User: The target is a SnoaL-like domain-containing protein from Nocardia, possibly just one domain of it. The binder is a nanobody, numbered sequentially rather than by an antibody scheme.

Target: MPVAAADTSPMTTSTLPQQTTDSPVDQAFLAALTRRDFPAMTACLSPDVRLRGLIPPGPFDATGAEPVIDRFRGWFGGPDTFAVVDSGREHRGGKLALHWLVRMVPAHDPGAARIAEQRVFLTVDHDRITSIDLLCSGWQPAV

Starting nanobody: QVQLVESGGGLVQPGRSLRLSCAASGYTLDGFYAAWYRQAPGKQRELVASIDYAGGTDYADSVKGRFTISRDNGKNTVYLQMNSLKPEDTAVYYCNVNGKKYWGQGTQVTVSS

Where does it sit?

Model: Every structure and binding effect here is predicted, not measured. The site spans the target's helical Asp70, Arg73, Gly74 and Trp75, loops at Gly77 to Pro79 and Pro106 to Asp109, the strand residue Arg114, and Trp139. The nanobody reaches it with all three binding loops, the CDRs, and some framework.

User: The starting design is the parent until a variant beats it. What does the first trial, Tyr33Ala with Gly99Ser, do?

Model: It is predicted to diminish binding. In CDR1, Tyr33 lies against the target's Gly78 and hydrogen-bonds to its Asp80, while Gly99 in CDR3 skims the target's Arg73, Gly77 and Gly78. The variant has no reliable pose, and either swap could be responsible.

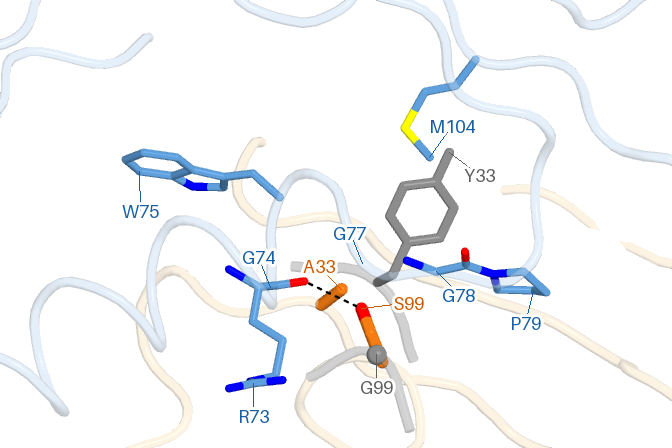
Gly99Ser and Tyr33Ala near target Arg73 to Pro79, with old side chains gray, new ones orange and target residues blue. The close-ups each come from a single predicted structure, whose polar contacts are dashed; the text counts only contacts that most of the models share.

User: And Asp58Tyr with Gly99His?

Model: The pair is inferior by the score. Asp58 in CDR2 hydrogen-bonds to the target's His108 and the backbone of Ala107 and His108. Tyrosine may be too bulky to replace that compact acceptor, but the complex becomes uncertain and His99 could contribute.

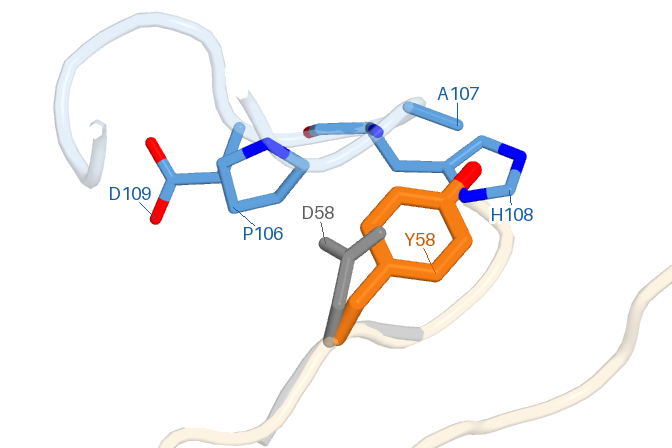
Asp58Tyr, laid onto the parent's pose, beside target Pro106 to Asp109.

User: What about Lys101Asp alone?

Model: It is computed to be unfavorable. Lys101 in CDR3 forms salt bridges with the target's Glu66 and Asp70, despite the like-charged Arg73 nearby. An aspartate would face those two acids, which may explain why no dependable pose emerges from this parent.

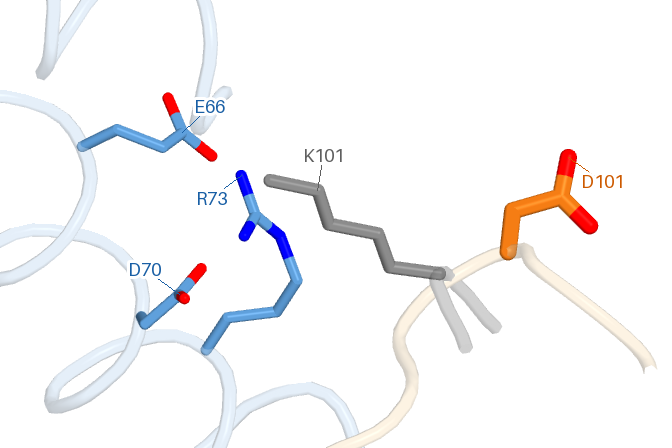
Lys101Asp, laid onto the parent's pose, with target Glu66, Asp70 and Arg73.

User: How do Ala54Glu and Gly56Arg fare in CDR2?

Model: Together they are predicted to boost binding, and become the parent. Ala54 has no consistent contact, and Glu54 only brushes the target's Trp139. Where Gly56 grazes the target's Arg114, Arg56 packs against both Arg114 and Trp139. Arginine's flat tip can stack on rings and other arginines, perhaps offsetting the charge repulsion, though neither swap is tested alone.

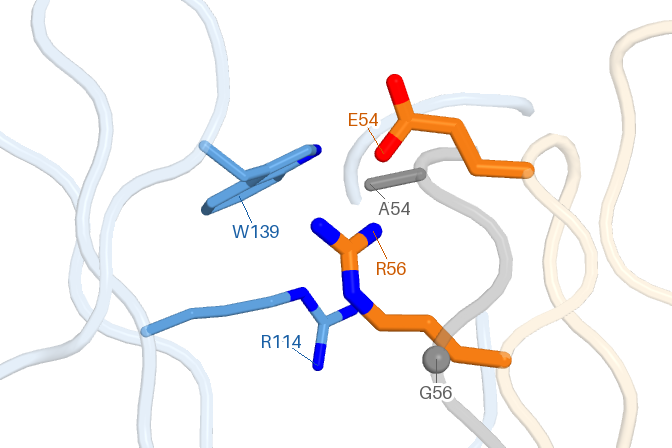
Gly56Arg and Ala54Glu beside target Arg114 and Trp139.

User: Tyr59Met with Gly99Trp?

Model: This is predicted to be very damaging. Tyr59 in CDR2 and Gly99 make only glancing contacts, with the target's His108 and Arg73, Gly77 and Gly78 respectively. Tryptophan may crowd the space beside those glycines, but without a trustworthy pose the cause stays open.

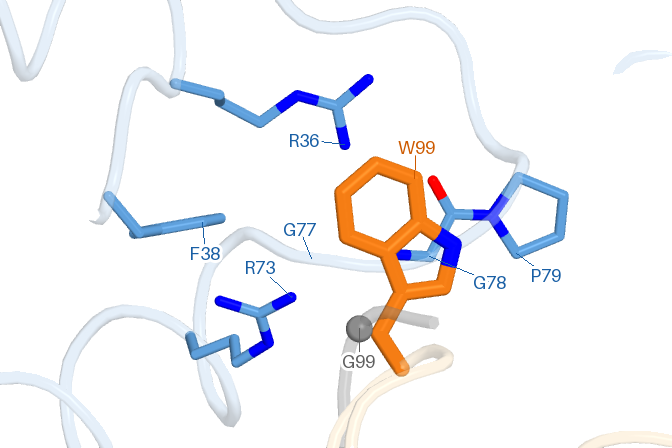
Gly99Trp near target Phe38, Arg73 and Gly77 to Pro79.

User: What does Tyr27Lys do in CDR1?

Model: It is superior by the score and carries forward. Tyr27 has no lasting contact, whereas Lys27 forms a salt bridge with the target's Asp70. A long, positive side chain apparently puts an idle position to use.

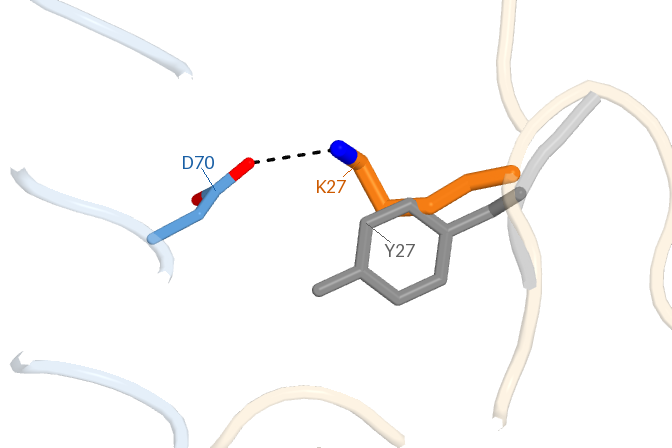
Tyr27Lys with target Asp70.

User: And Tyr59Asn with Gly99Thr?

Model: Binding is predicted to diminish. In this parent, Tyr59 has a backbone hydrogen bond to the target's His108, which Asn59 only grazes. Thr99 gains a hydrogen bond to the backbone of the target's Gly78, yet the pair still falls behind. Every Gly99 replacement so far loses, though always alongside another swap.

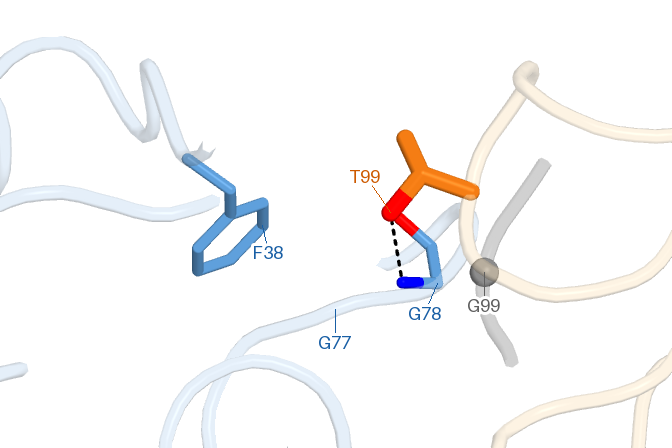
Gly99Thr near target Phe38, Gly77 and Gly78.

User: What about Asp52Glu in CDR2?

Model: It is computed to be highly unfavorable. Asp52 forms a salt bridge with the target's Arg114, and with glutamate the nanobody cannot be placed confidently. The charge is unchanged, so the extra carbon probably spoils a tight geometry.

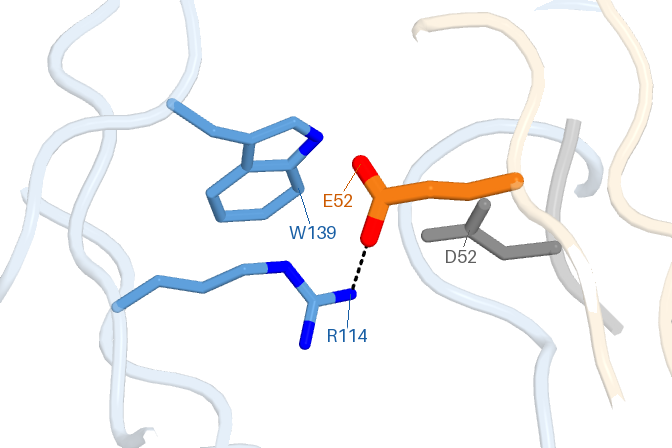
Asp52Glu beside target Arg114 and Trp139.

User: Glu54Met with Arg56Leu?

Model: That variant is far inferior by the score. It gives up Glu54's light touch on the target's Trp139 and Arg56's packing on Arg114 and Trp139, and yields no convincing pose. Two hydrophobic side chains seem a poor match for this partly charged patch.

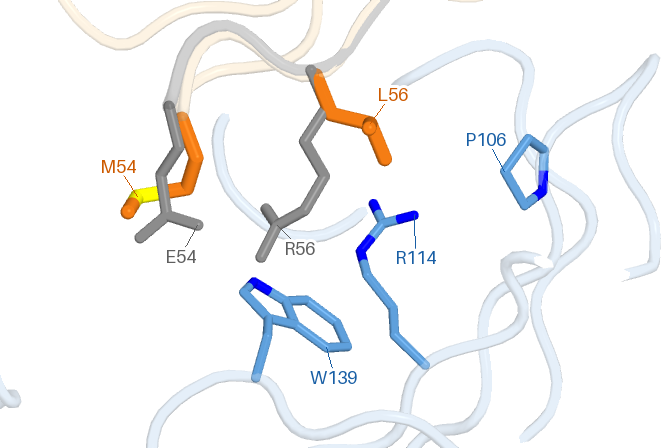
Glu54Met and Arg56Leu, laid onto the parent's pose, near target Pro106, Arg114 and Trp139.

User: How does Tyr53Gly with Tyr59Asn turn out?

Model: It is predicted to diminish binding sharply. Tyr53 in CDR2 rests on the target's Trp75 and hydrogen-bonds to Trp139, while glycine holds neither. Asn59 again loses the bond to the target's His108. Glu54 picks up the target's Trp139 backbone, but Lys27 loses its salt bridge, suggesting that the whole interface shifts.

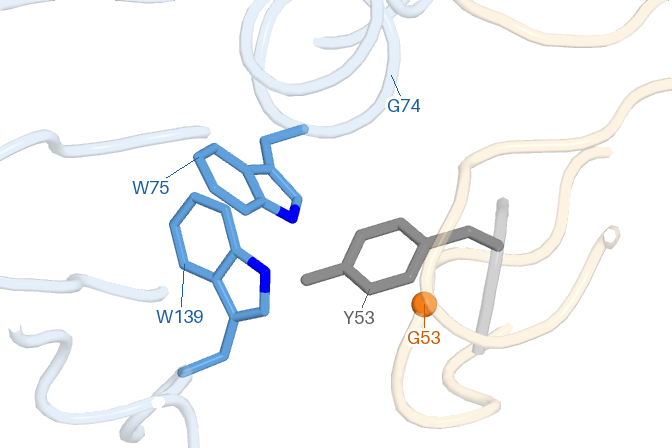
Tyr53Gly with target Gly74, Trp75 and Trp139.

User: What happens with Tyr33Ser and Lys101Asp together?

Model: They are predicted to be strongly advantageous, and become the parent. Tyr33 packs along the target's Gly74, Gly78 and Pro79 and hydrogen-bonds to Asp80 and Arg114, whereas Ser33 merely skims that loop. Position 101 trades lysine's salt bridge to the target's Glu66 for aspartate's to Arg73, removing a repulsion. The binder's Phe32 also gains packing on Arg73, though Lys27 now sits near that positive charge.

Lys101Asp alone loses in the starting design, so context matters. The smaller Ser33 may let the loops settle differently, or Lys27 may now cover the target's Asp70. Neither swap earns the credit alone.

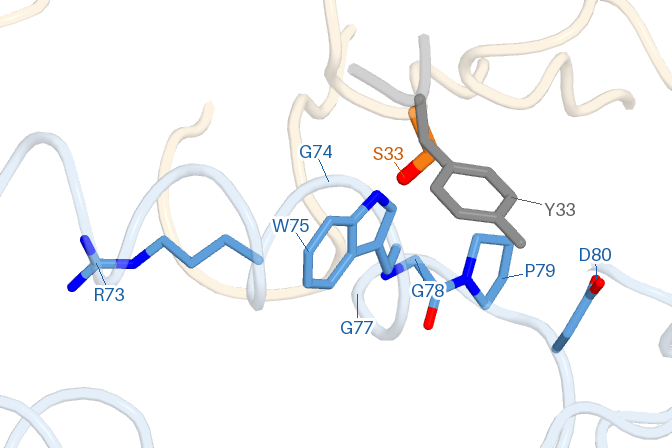
Tyr33Ser beside target Gly74 and Gly77 to Asp80.

User: And Arg56Phe?

Model: It is inferior by the score. Phenylalanine removes the like-charge pairing with the target's Arg114, but hardly reaches that residue and loses the packing on Trp139. Arginine's packing seems worth more than its repulsion costs.

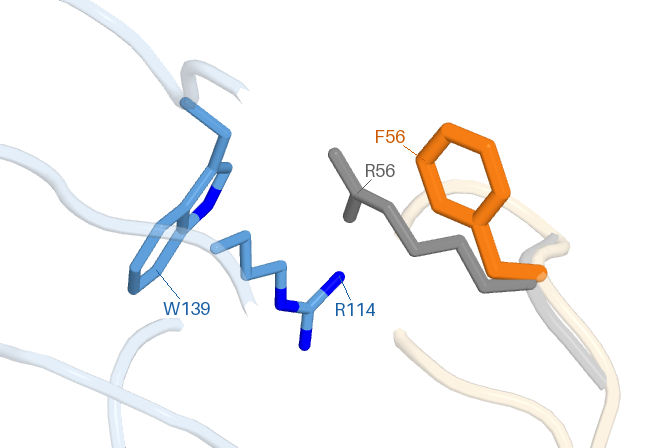
Arg56Phe with target Arg114 and Trp139.

User: Arg56Tyr?

Model: This swap is computed to be unfavorable. Tyr56 packs on the target's Pro106 and Ala112 and hydrogen-bonds to Asp109, but leaves Arg114 and Trp139. The new contacts apparently do not replace the old.

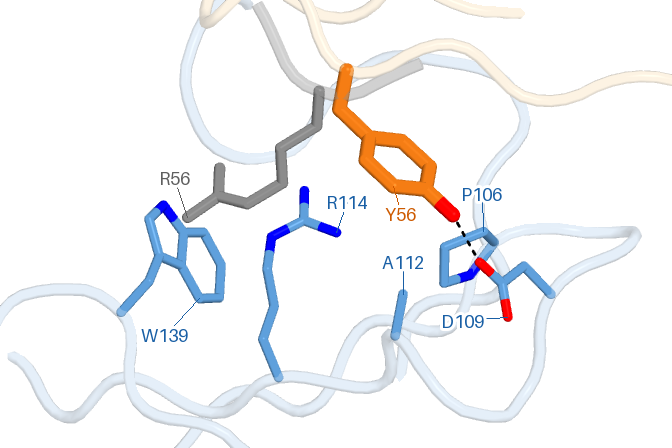
Arg56Tyr among target Pro106, Asp109, Ala112, Arg114 and Trp139.

User: What about Phe32Asn with Tyr59Ser?

Model: A large drop in binding is predicted. Phe32 in CDR1 lies against the target's Asp70 and Arg73, while the smaller, polar Asn32 only brushes Asp70 and Gly74. Position 59 grazes the target's His108 either way, so the lost ring packing at 32 is the likelier cause, although it is not isolated.

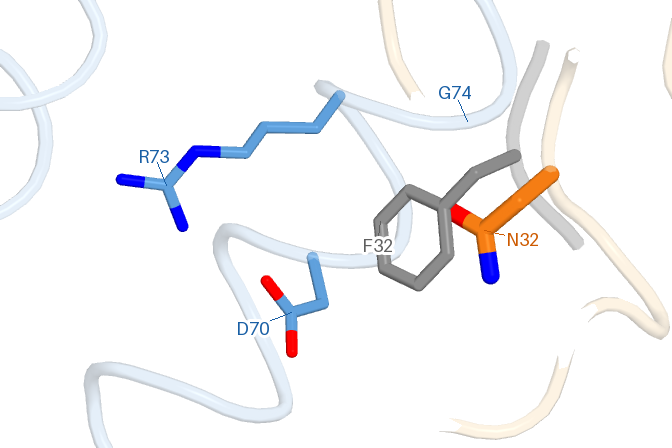
Phe32Asn beside target Asp70, Arg73 and Gly74.

User: Ser33Leu with Tyr53Met?

Model: The combination is markedly inferior by the score. Leu33 packs on the target's Gly74 and Gly78, which is more contact than serine makes. Met53 keeps tyrosine's packing on the target's Gly74 and Trp75 but loses the hydrogen bond to Trp139, and Phe32 comes off the target's Arg73. Bulk at 33, the missing bond or both may be responsible.

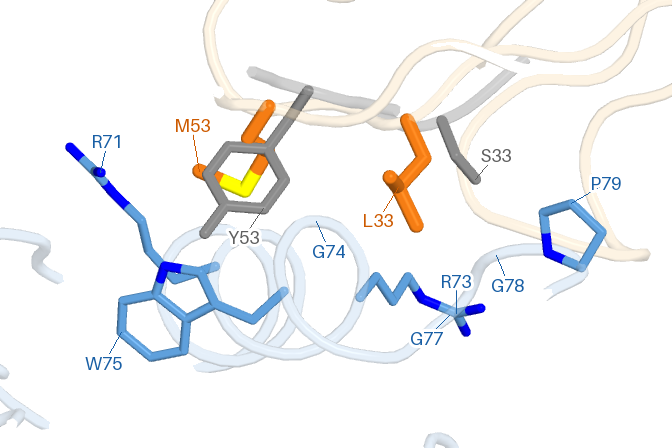
Tyr53Met and Ser33Leu near target Arg73 to Pro79.

User: How about Arg56Phe with Asp101Thr?

Model: It is predicted to be severely damaging. Both Arg56's packing and Asp101's salt bridge to the target's Arg73 are given up, and no secure pose remains. Arg56Phe alone costs less and keeps a pose, which suggests that the acid at 101 matters here.

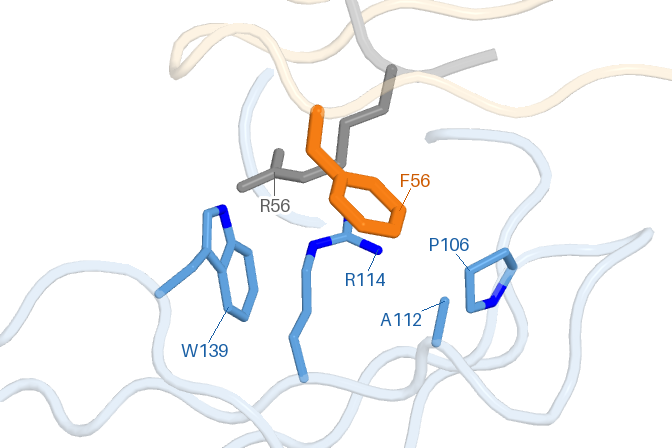
Arg56Phe near target Pro106, Ala112, Arg114 and Trp139.

User: And Ser33Glu with Ser50Ala?

Model: These are computed to be very unfavorable. Ser33 skims the target's Gly77 to Pro79, and Ser50 in CDR2 packs on that proline. Glutamate would bring size and negative charge near the target's Asp80, while alanine removes a hydroxyl. The pose is too uncertain to separate them.

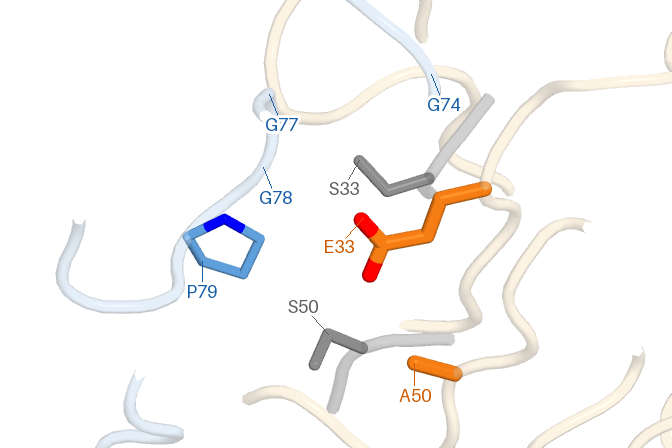
Ser33Glu and Ser50Ala beside target Gly74 and Gly77 to Pro79.

User: What do Tyr53Phe and Asp58Phe do?

Model: They are predicted to diminish binding greatly. Phe53 lacks the hydroxyl that presumably bonds to the target's Trp139, and Phe58 cannot reproduce aspartate's side-chain bonds to the target's Ala107 and His108. No credible pose results, and either loss could account for it.

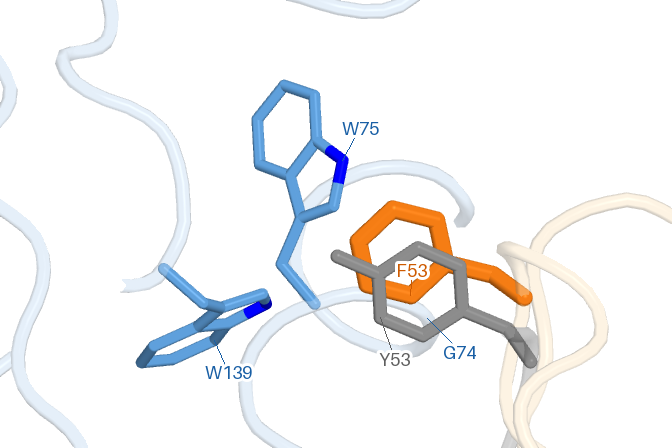
Tyr53Phe with target Gly74, Trp75 and Trp139.

User: Which design is best overall?

Model: The one carrying Tyr27Lys, Tyr33Ser, Ala54Glu, Gly56Arg and Lys101Asp. It is far superior to the start by the score, with a confidently predicted interface.

Final nanobody: QVQLVESGGGLVQPGRSLRLSCAASGKTLDGFSAAWYRQAPGKQRELVASIDYEGRTDYADSVKGRFTISRDNGKNTVYLQMNSLKPEDTAVYYCNVNGKDYWGQGTQVTVSS

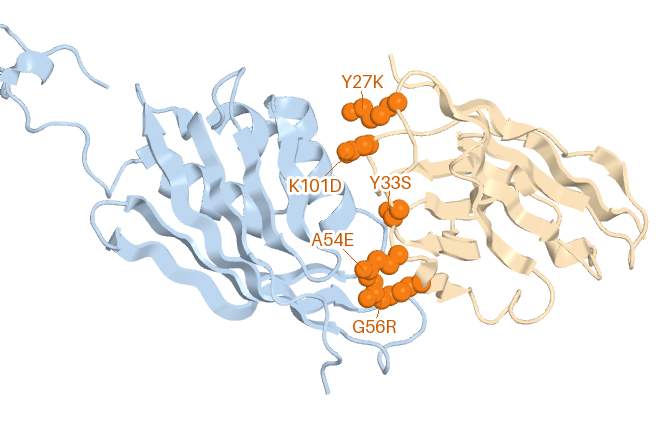
The whole final complex, with the target pale blue, the binder pale orange and side chains that differ from the start as orange spheres.

User: So what does this target want from a binder?

Model: At the target's Asp70 and Arg73, the predictions favor complementary charges, Lys27 and Asp101, with Phe32's ring packed against both target residues. Asp101 is favored only in the company of the other retained swaps, including the small Ser33 beside the target's glycine-rich loop.

At the target's Arg114, they favor the short acid Asp52 and an arginine at 56 that also packs on Trp139. The binder's Tyr53 links the target's Trp75 and Trp139 through packing and a hydrogen bond. Asp58 bonds to the target's His108 loop, while framework Leu47 and Ala60 pack on that histidine.

The predictions argue against lengthening the acid at 52 or replacing Arg56 with an aromatic. Less firmly, because these swaps come in pairs, they disfavor losing the ring at 32, replacing Tyr53, Tyr59 or Gly99, putting an aromatic at 58, and putting leucine or glutamate in place of Ser33.